The binder, an antibody Fv, covered a mostly helical surface of its target, a response regulator from Sphingobacteriaceae. Exposed aromatic and aliphatic side chains lay there among charged ones, bordered by a loop.

Target sequence: MAKRILILDDDKDILYFCSIISEELGLEVETSNTTEDIVSQVQAKSPDIILLDNWMPGPGGLKSIALLKGDVRFKHIPIIFFSANNDFDKIAQNSQADVYLKKPFDVTELEQVILKQLNL

Starting design: VH: DVQLVESGGGLVQPGGSRKLSCAASGFKKNRKTTHWVRQAPEMGLEWVAYIGRSSSTKYYGDTVKGRFTISRDNPKNTLFLQMTSLRSEDTAMYYCARIAIRREDRTVTFAYWGQGTSVTVSS VL: NIMLTQSPSSLAVSAGERVTMSCKSTQSFQSFFDFKHFFAWYQQKPGQSPKLLIYWATKRASGVPDRFTGSGSGTDFTLTINSVQPEDLAVYYCHQMMLPQTFGGGTKLEIK

The predicted pose of the binder on its target:
């Protein structure tokens, strides 16, 4: 079975490009433009990895990470978190995400992080 | 080995409808054509639509949004473009394409393009 | 929307000459990716479908001769053909993959 990625971002360009990159890696892709009801979304979509932007409608990136990592059903799912340049060190110190990507980032860097987190 | 064949073009009156098809062969199971691009006779290339492999994600160019619908039949490896409310400015050669960004061996093998199917919208 | 402007619209050169053509975008990079990764050049010979030449602004697609070089950053991108051959007669298009995707108007290359 192909691995599944859930991509959460309210920017349609990020959703589109991350979807293309993920599909080229052989992943099945689910997308969402909100962090509203994030635990229910993850339960319904059953992702193997989550790509999450910081600036989102709903509880937002940081609170969503905390909710998922606090849930015994989902705390094992790798979360790749996008952060802005100006906030990178502070967000990294205060977040439970598995990997942090500083914007802007290289397409190759995103691919390598996804493959590493999925052991591919 | 890889072939993309568009069909379903022809002459259509303004306001009419037409469904284009793109049959793909020679691709591996998980590689699908995902784009429609058109080329008007005196204009350049214009991106029309994208559909993701899972078919849950669709995007359209501004000039066709609301009038065109992209879809696919994954078992048949066939991509579709349903066009409605056609206008004279929709007259073009329509290509299906796969624009791939593969990183295997650091090679993008290349975008695949069909030969095109012509749509003429004429009053 | 990101618009691409190519220049010149056409040019004619002798075989062996160096050719440079330009593509300028109305916007530079967005915050999530380096824009060059979503920028490509295509060659369309008469009567043929487009063929990918350069992807990620600078990388040659498989089978593309070394004389083709892509460069640029920000809003300014360039395709260079270092020693034009007769078979390079074509229209060249730049392409950006941000949504909505757009193509440049093309540069027609003729060989004298």
């Amino acid at each position: 079975m192909a691995k599944r990625i859930l991509i959460l971002d309210d920017d349609k360009d990020i959703l589109y490009f991350c979807s293309i990159i993920s599909e080229e890696l052989g992943l099945e892709v689910e997308t969402s433009n909100t962090t509203e009801d994030i635990v229910s979304q993850v339960q319904a979509k059953s992702p193997d990895i989550i790509l999450l932007d910081n600036w989102m409608p709903g509880p937002g990136g940081l609170k969503s990470i905390a909710l998922l990592k606090g849930d015994v059903r989902f705390k094992h799912i790798p979360i790749i978190f996008f952060s802005a340049n100006n906030d990178f060190d502070k967000i990294a110190q205060n977040s439970q995400a598995d990997v942090y990507l500083k914007k802007p980032f290289d397409v190759t860097e995103l691919e390598q992080v996804i493959l590493k987190q999925l052991n591919l | 080995d890889v072939q993309l064949v568009e069909s379903g073009g022809g002459l259509v009156q303004p306001g009419g409808s037409r469904k284009l098809s793109c049959a793909a062969s020679g691709f591996k199971k998980n590689r699908k054509t995902t784009h429609w691009v058109r080329q008007a006779p005196e204009m350049g290339l214009e991106w029309v639509a994208y559909i993701g492999r899972s078919s849950s994600t669709k995007y359209y160019g501004d000039t066709v949004k609301g009038r065109f619908t992209i879809s696919r039949d994954n078992p048949k490896n066939t991509l579709f473009l349903q066009m409605t409310s056609l206008r004279s400015e929709d007259t073009a050669m329509y290509y299906c394409a796969r624009i791939a960004i593969r990183r295997e061996d650091r090679t993008v093998t290349f975008a695949y393009w069909g030969q095109g199917t012509s749509v003429t919208v004429s009053s | 929307n990101i618009m691409l402007t190519q220049s010149p619209s056409s040019l004619a050169v002798s075989a062996g000459e160096r050719v440079t053509m330009s593509c300028k975008s109305t916007q530079s990079f967005q915050s999530f990716f380096d824009f060059k990764h979503f920028f490509a050049w295509y060659q369309q010979k008469p009567g043929q479908s487009p063929k990918l030449l350069i992807y990620w602004a600078t990388k040659r697609a498989s089978g593309v001769p070394d004389r083709f070089t892509g460069s640029g950053s920000g809003t300014d991108f360039t395709l260079t053909i270092n020693s034009v051959q007769p078979e390079d007669l074509a229209v060249y298009y730049c392409h950006q993959m941000m949504l909505p995707q757009t193509f440049g108007g093309g540069t027609k290359l003729e060989i004298k």

Numbering runs sequentially along each chain, without an antibody scheme. All structures and outcomes came from comparing computed models, not from measurement. Each variant was made from the best design so far, the template, and its replacements were carried forward only if it ranked higher.

## VH R98L and I101L

VH R98 formed a salt bridge with target E24, while VH I101 grazed target E24 and E111. Binding-wise, the variant was predicted to be unchanged. L98 had no lasting contact, but L101 rested against E24 and made a backbone hydrogen bond to it, perhaps offsetting the lost bridge.

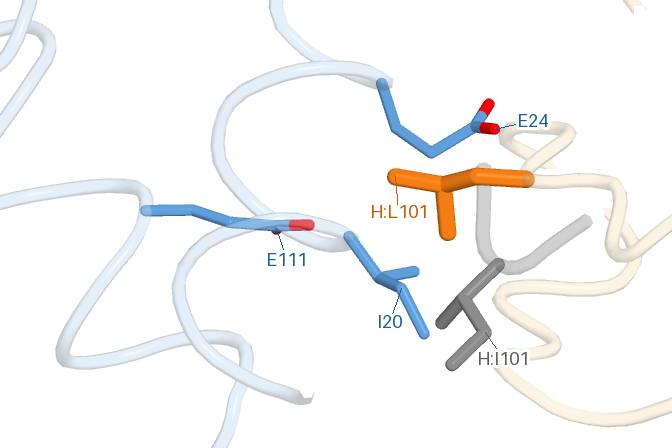
VH I101L near target I20, E24 and E111, with the old side chain gray, the new one orange and target residues blue. Dashes in these pictures mark polar contacts in a single prediction; the text counts only contacts that most of the models share.

## VH Y59E and R98Y

VH Y59 lay against target Y16, and VH R98 paired with target E24. Predicted binding with these replacements held. E59 only brushed target K12, Y98 found no steady partner, and VH T33 picked up target I20 and E23. Neither old side chain seemed indispensable.

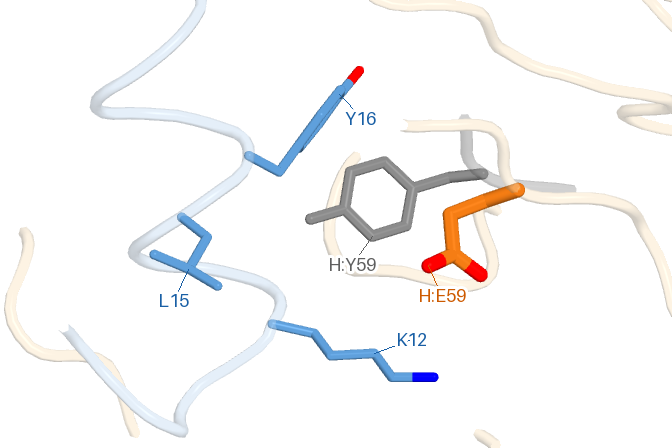
VH Y59E near target K12, L15 and Y16.

## VH T57E and VL F32M

VH T57 skimmed target T31, and VL F32 touched target D13, I14, F17 and K103, bonding backbone to backbone with F105. So altered, the binder was expected to bind as before. E57 hydrogen-bonded to T31, while M32 kept the backbone bond and met target I14, F82, K103 and F105. Flexible, nonpolar methionine apparently could stand in for the ring.

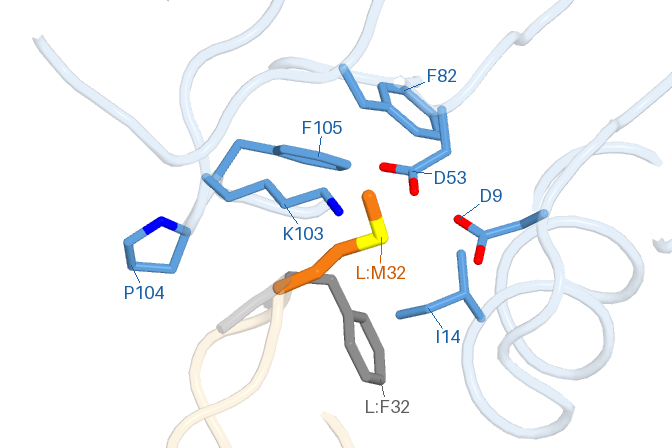
VL F32M among target I14, F82, K103 and F105.

## VH R103Y

VH R103 had no stable contact with the target. With R103Y, predicted binding improved over the template, and this variant took its place.

Y103 only grazed target E111, too little to explain the gain directly. The binder shifted, however, and VH S54 gained hydrogen bonds to target E23, as did VH R53 to the backbone of target E24. The benefit may have been indirect.

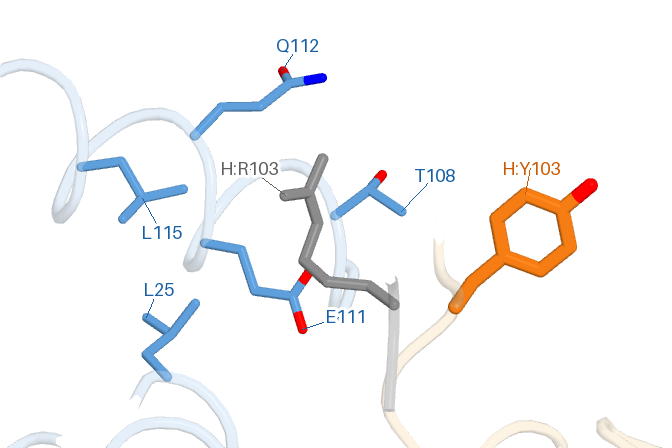
VH R103Y near target T108, E111 and Q112.

## VH A100V

VH A100 just reached target E24. Relative to the template, A100V seemed in the models to strongly disfavor complex formation. V100 pressed against E24, the binder moved, and VH S54 lost its bonds to target E23. Branched valine may have needed more room than this spot allowed.

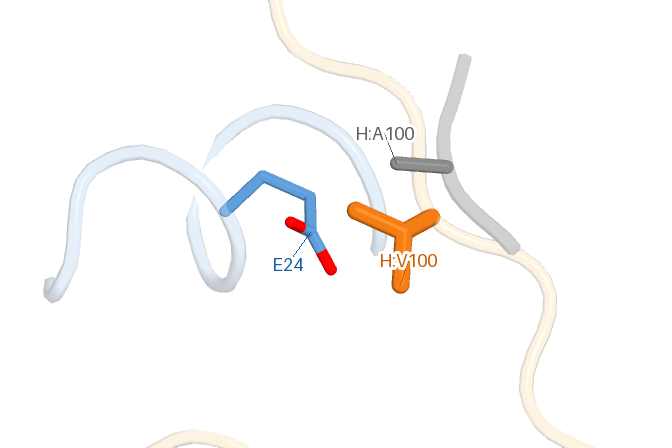
VH A100V beside target E24.

## VH R53Y and VL F32N

VH R53 hydrogen-bonded with target E23 and E24 and touched G26, while VL F32 leaned on target I14 and K103. In predicted binding, the variant was impaired.

Y53 scarcely reached E23, and VH S54 lost its bonds there. N32 retained both neighbors and added a hydrogen bond to target D11. Losing arginine beside an acidic patch seemed the likelier cause, though neither replacement was tested alone.

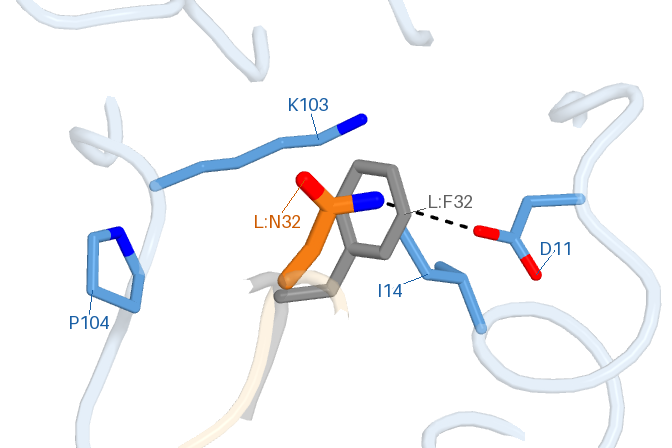
VL F32N near target D11, I14 and K103.

## VH Y50I and Y59I

VH Y50 rested on target I20, and VH Y59 on target Y16. Computed binding with the two isoleucines worsened sharply. No reliable arrangement of the complex emerged, so new contacts could not be read. Since Y59E had been tolerated earlier, suspicion fell on losing the broad Y50 ring, although isoleucine might also have fitted poorly at 59.

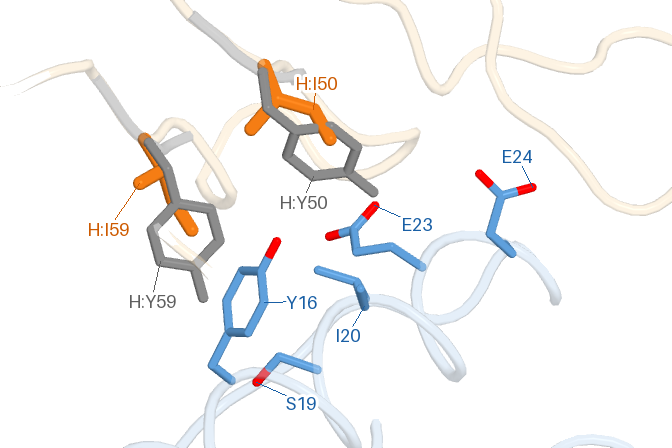
VH Y50I and Y59I, laid onto the template's pose, near target Y16, S19 and I20.

## VH Y50M and S56N

VH Y50 touched target I20, while VH S56 hydrogen-bonded to target E23 and the V29 backbone and touched E28. With both replaced, the binder was predicted to bind far less readily.

In a shifted pose, M50 met target Y16 instead, and N56 made no lasting contact. This again suggested a need for tyrosine at 50, but losing the small serine's hydrogen bonds could equally have been responsible.

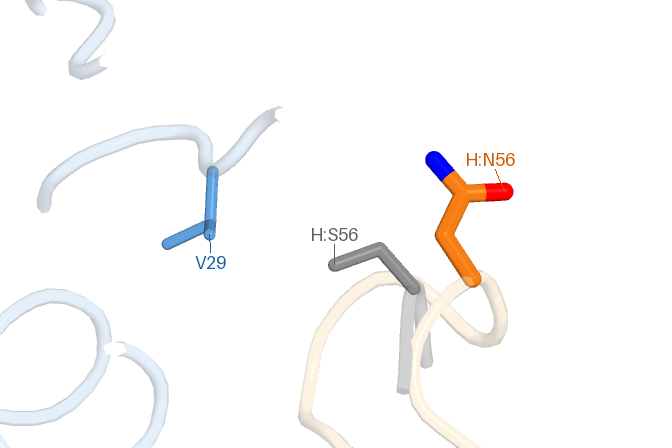
VH S56N near target V29, with the old binder laid onto the new pose.

## VL F29V

VL F29 made only glancing contact with target D13. With F29V, modelled binding deteriorated versus the template. V29 had no steady partner, and the binder shifted, gaining contacts elsewhere but losing the bonds from VH S54 to target E23. The ring may have supported its own loop and thereby the whole pose.

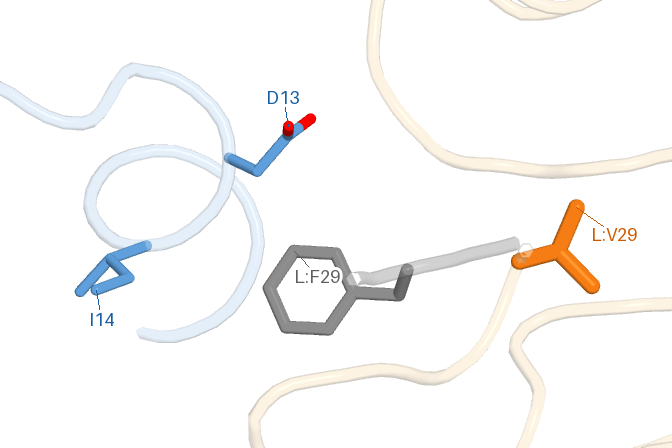
VL F29V near target D13 and I14.

## VH T57L and VL H37E

VH T57 hydrogen-bonded to target E23 and touched V29, while VL H37 lay against target V107. Relative to the template, the pair was predicted to favor complex formation, and both were kept.

The binder shifted, L57 settled against target L15 and T31, and VH H35 and Y50 closed on target Y16. E37 had no regular contact. Leucine's nonpolar packing plausibly helped, whereas the earlier variant with glutamate here had only tied, but H37E may have contributed too.

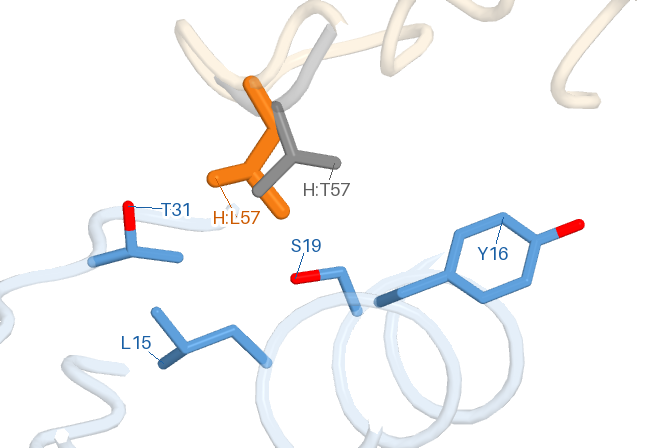
VH T57L near target L15, Y16 and T31, with the old binder laid onto the new pose.

## VL D34G and F38W

VL D34 lay along target P104, F105 and the like-charged D106, sharing a backbone hydrogen bond with F105. VL F38 touched target F17. As for predicted binding, the variant was unchanged. G34 kept only faint contact with the loop, while W38 reached target F17 and V107. Relief of charge repulsion may have balanced the lost bond.

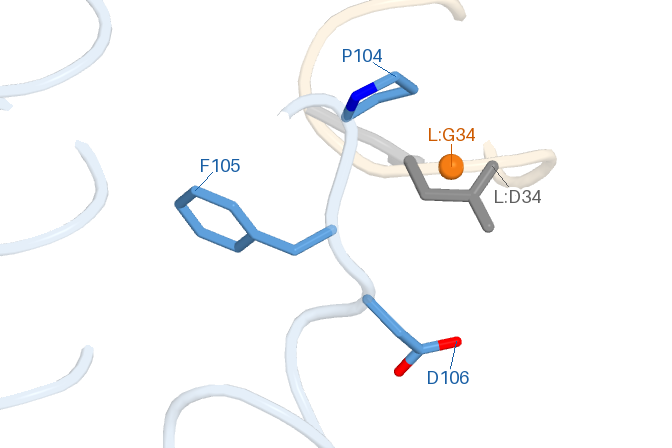
VL D34G beside target P104, F105 and D106.

## VH R31N and VL D34F

VH R31 had no consistent partner, and VL D34 still sat near target D106. Predicted binding with these replacements improved, and the variant became the template.

N31 likewise made no steady contact. F34 turned to target F17 and I21, while VL F33 took over the backbone bond to target F105. Unlike glycine, phenylalanine added hydrophobic packing as well as removing the charge. That probably explained the gain, though D34F was not isolated. The salt bridge from VH R98 to target E24 disappeared.

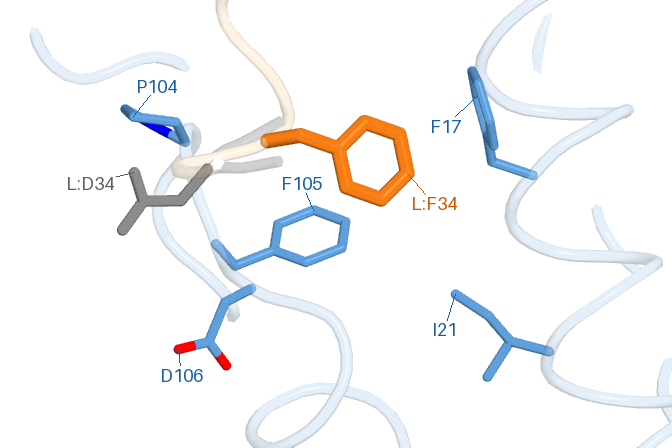
VL D34F among target F17, I21, F105 and D106.

## VH K29N and I99V

VH K29 made no steady contact, and VH I99 sat against target I20. Carrying both replacements, the binder was expected to bind as before. N29 remained unengaged, and the shorter V99 merely skimmed target I20 and E24. New contact between VL M97 and target F17 may have compensated.

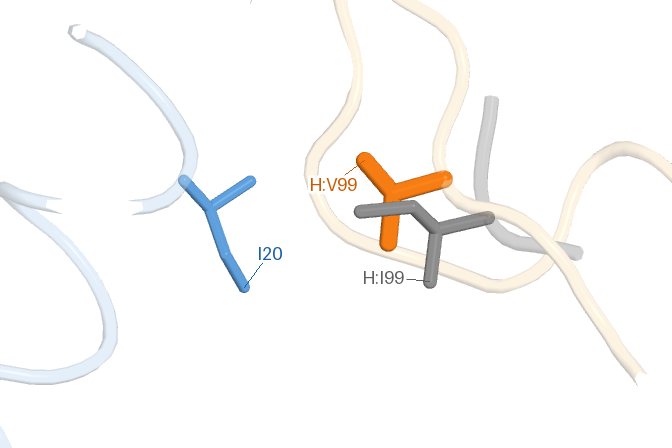
VH I99V beside target I20.

## VH S55K and VL F34W

VH S55 touched target V29, and VL F34 covered target F17 and I21. With this pair, computed binding deteriorated versus the template. K55 lost hold of V29, and W34 lay against target D106 instead of the hydrophobic patch. Tryptophan may have been too bulky, although the lysine could share the blame.

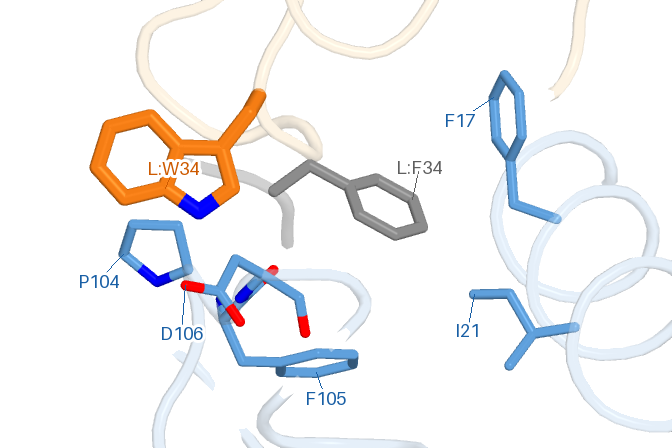
VL F34W near target F17, I21 and D106.

## The resulting design

The best design carried VH R31N, T57L and R103Y with VL D34F and H37E. Its predicted binding was far better than at the start, and its interface was modelled with confidence.

Final design: VH: DVQLVESGGGLVQPGGSRKLSCAASGFKKNNKTTHWVRQAPEMGLEWVAYIGRSSSLKYYGDTVKGRFTISRDNPKNTLFLQMTSLRSEDTAMYYCARIAIRYEDRTVTFAYWGQGTSVTVSS VL: NIMLTQSPSSLAVSAGERVTMSCKSTQSFQSFFFFKEFFAWYQQKPGQSPKLLIYWATKRASGVPDRFTGSGSGTDFTLTINSVQPEDLAVYYCHQMMLPQTFGGGTKLEIK

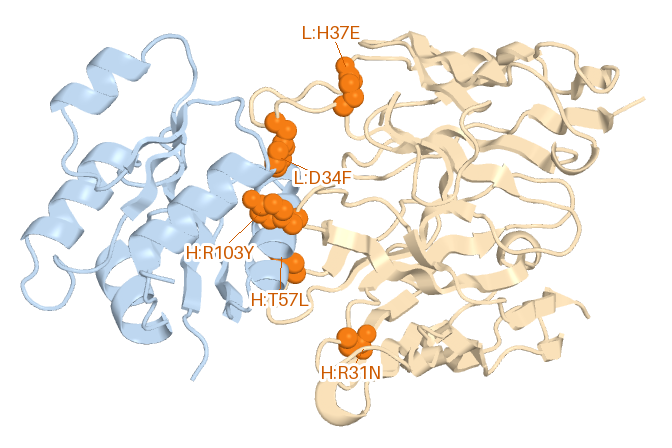
The whole final complex, with the target pale blue, the binder pale orange and side chains that differ from the start as orange spheres.

## What the predictions favored

The predictions favored aromatic and nonpolar cover for the target's helix. VH H35, Y50 and Y59 and VL L99 surrounded target Y16, VH Y50 and I99 met target I20, and VH L57 reached target L15. VL F34, F38 and M98 covered target F17, while VL F33 held the target loop at F105.

Around target E23 and E24, they favored polar partners: small serines at VH 54 to 56, with basic VH K32 and R53 nearby. Tyrosine was preferred to arginine at VH 103, despite little contact.

The clearest things to avoid were valine at VH 100 or VL 29. Paired replacements argued, less certainly, against removing the ring at VH 50, enlarging VH 53, 55 or 56, and placing aspartate or tryptophan at VL 34.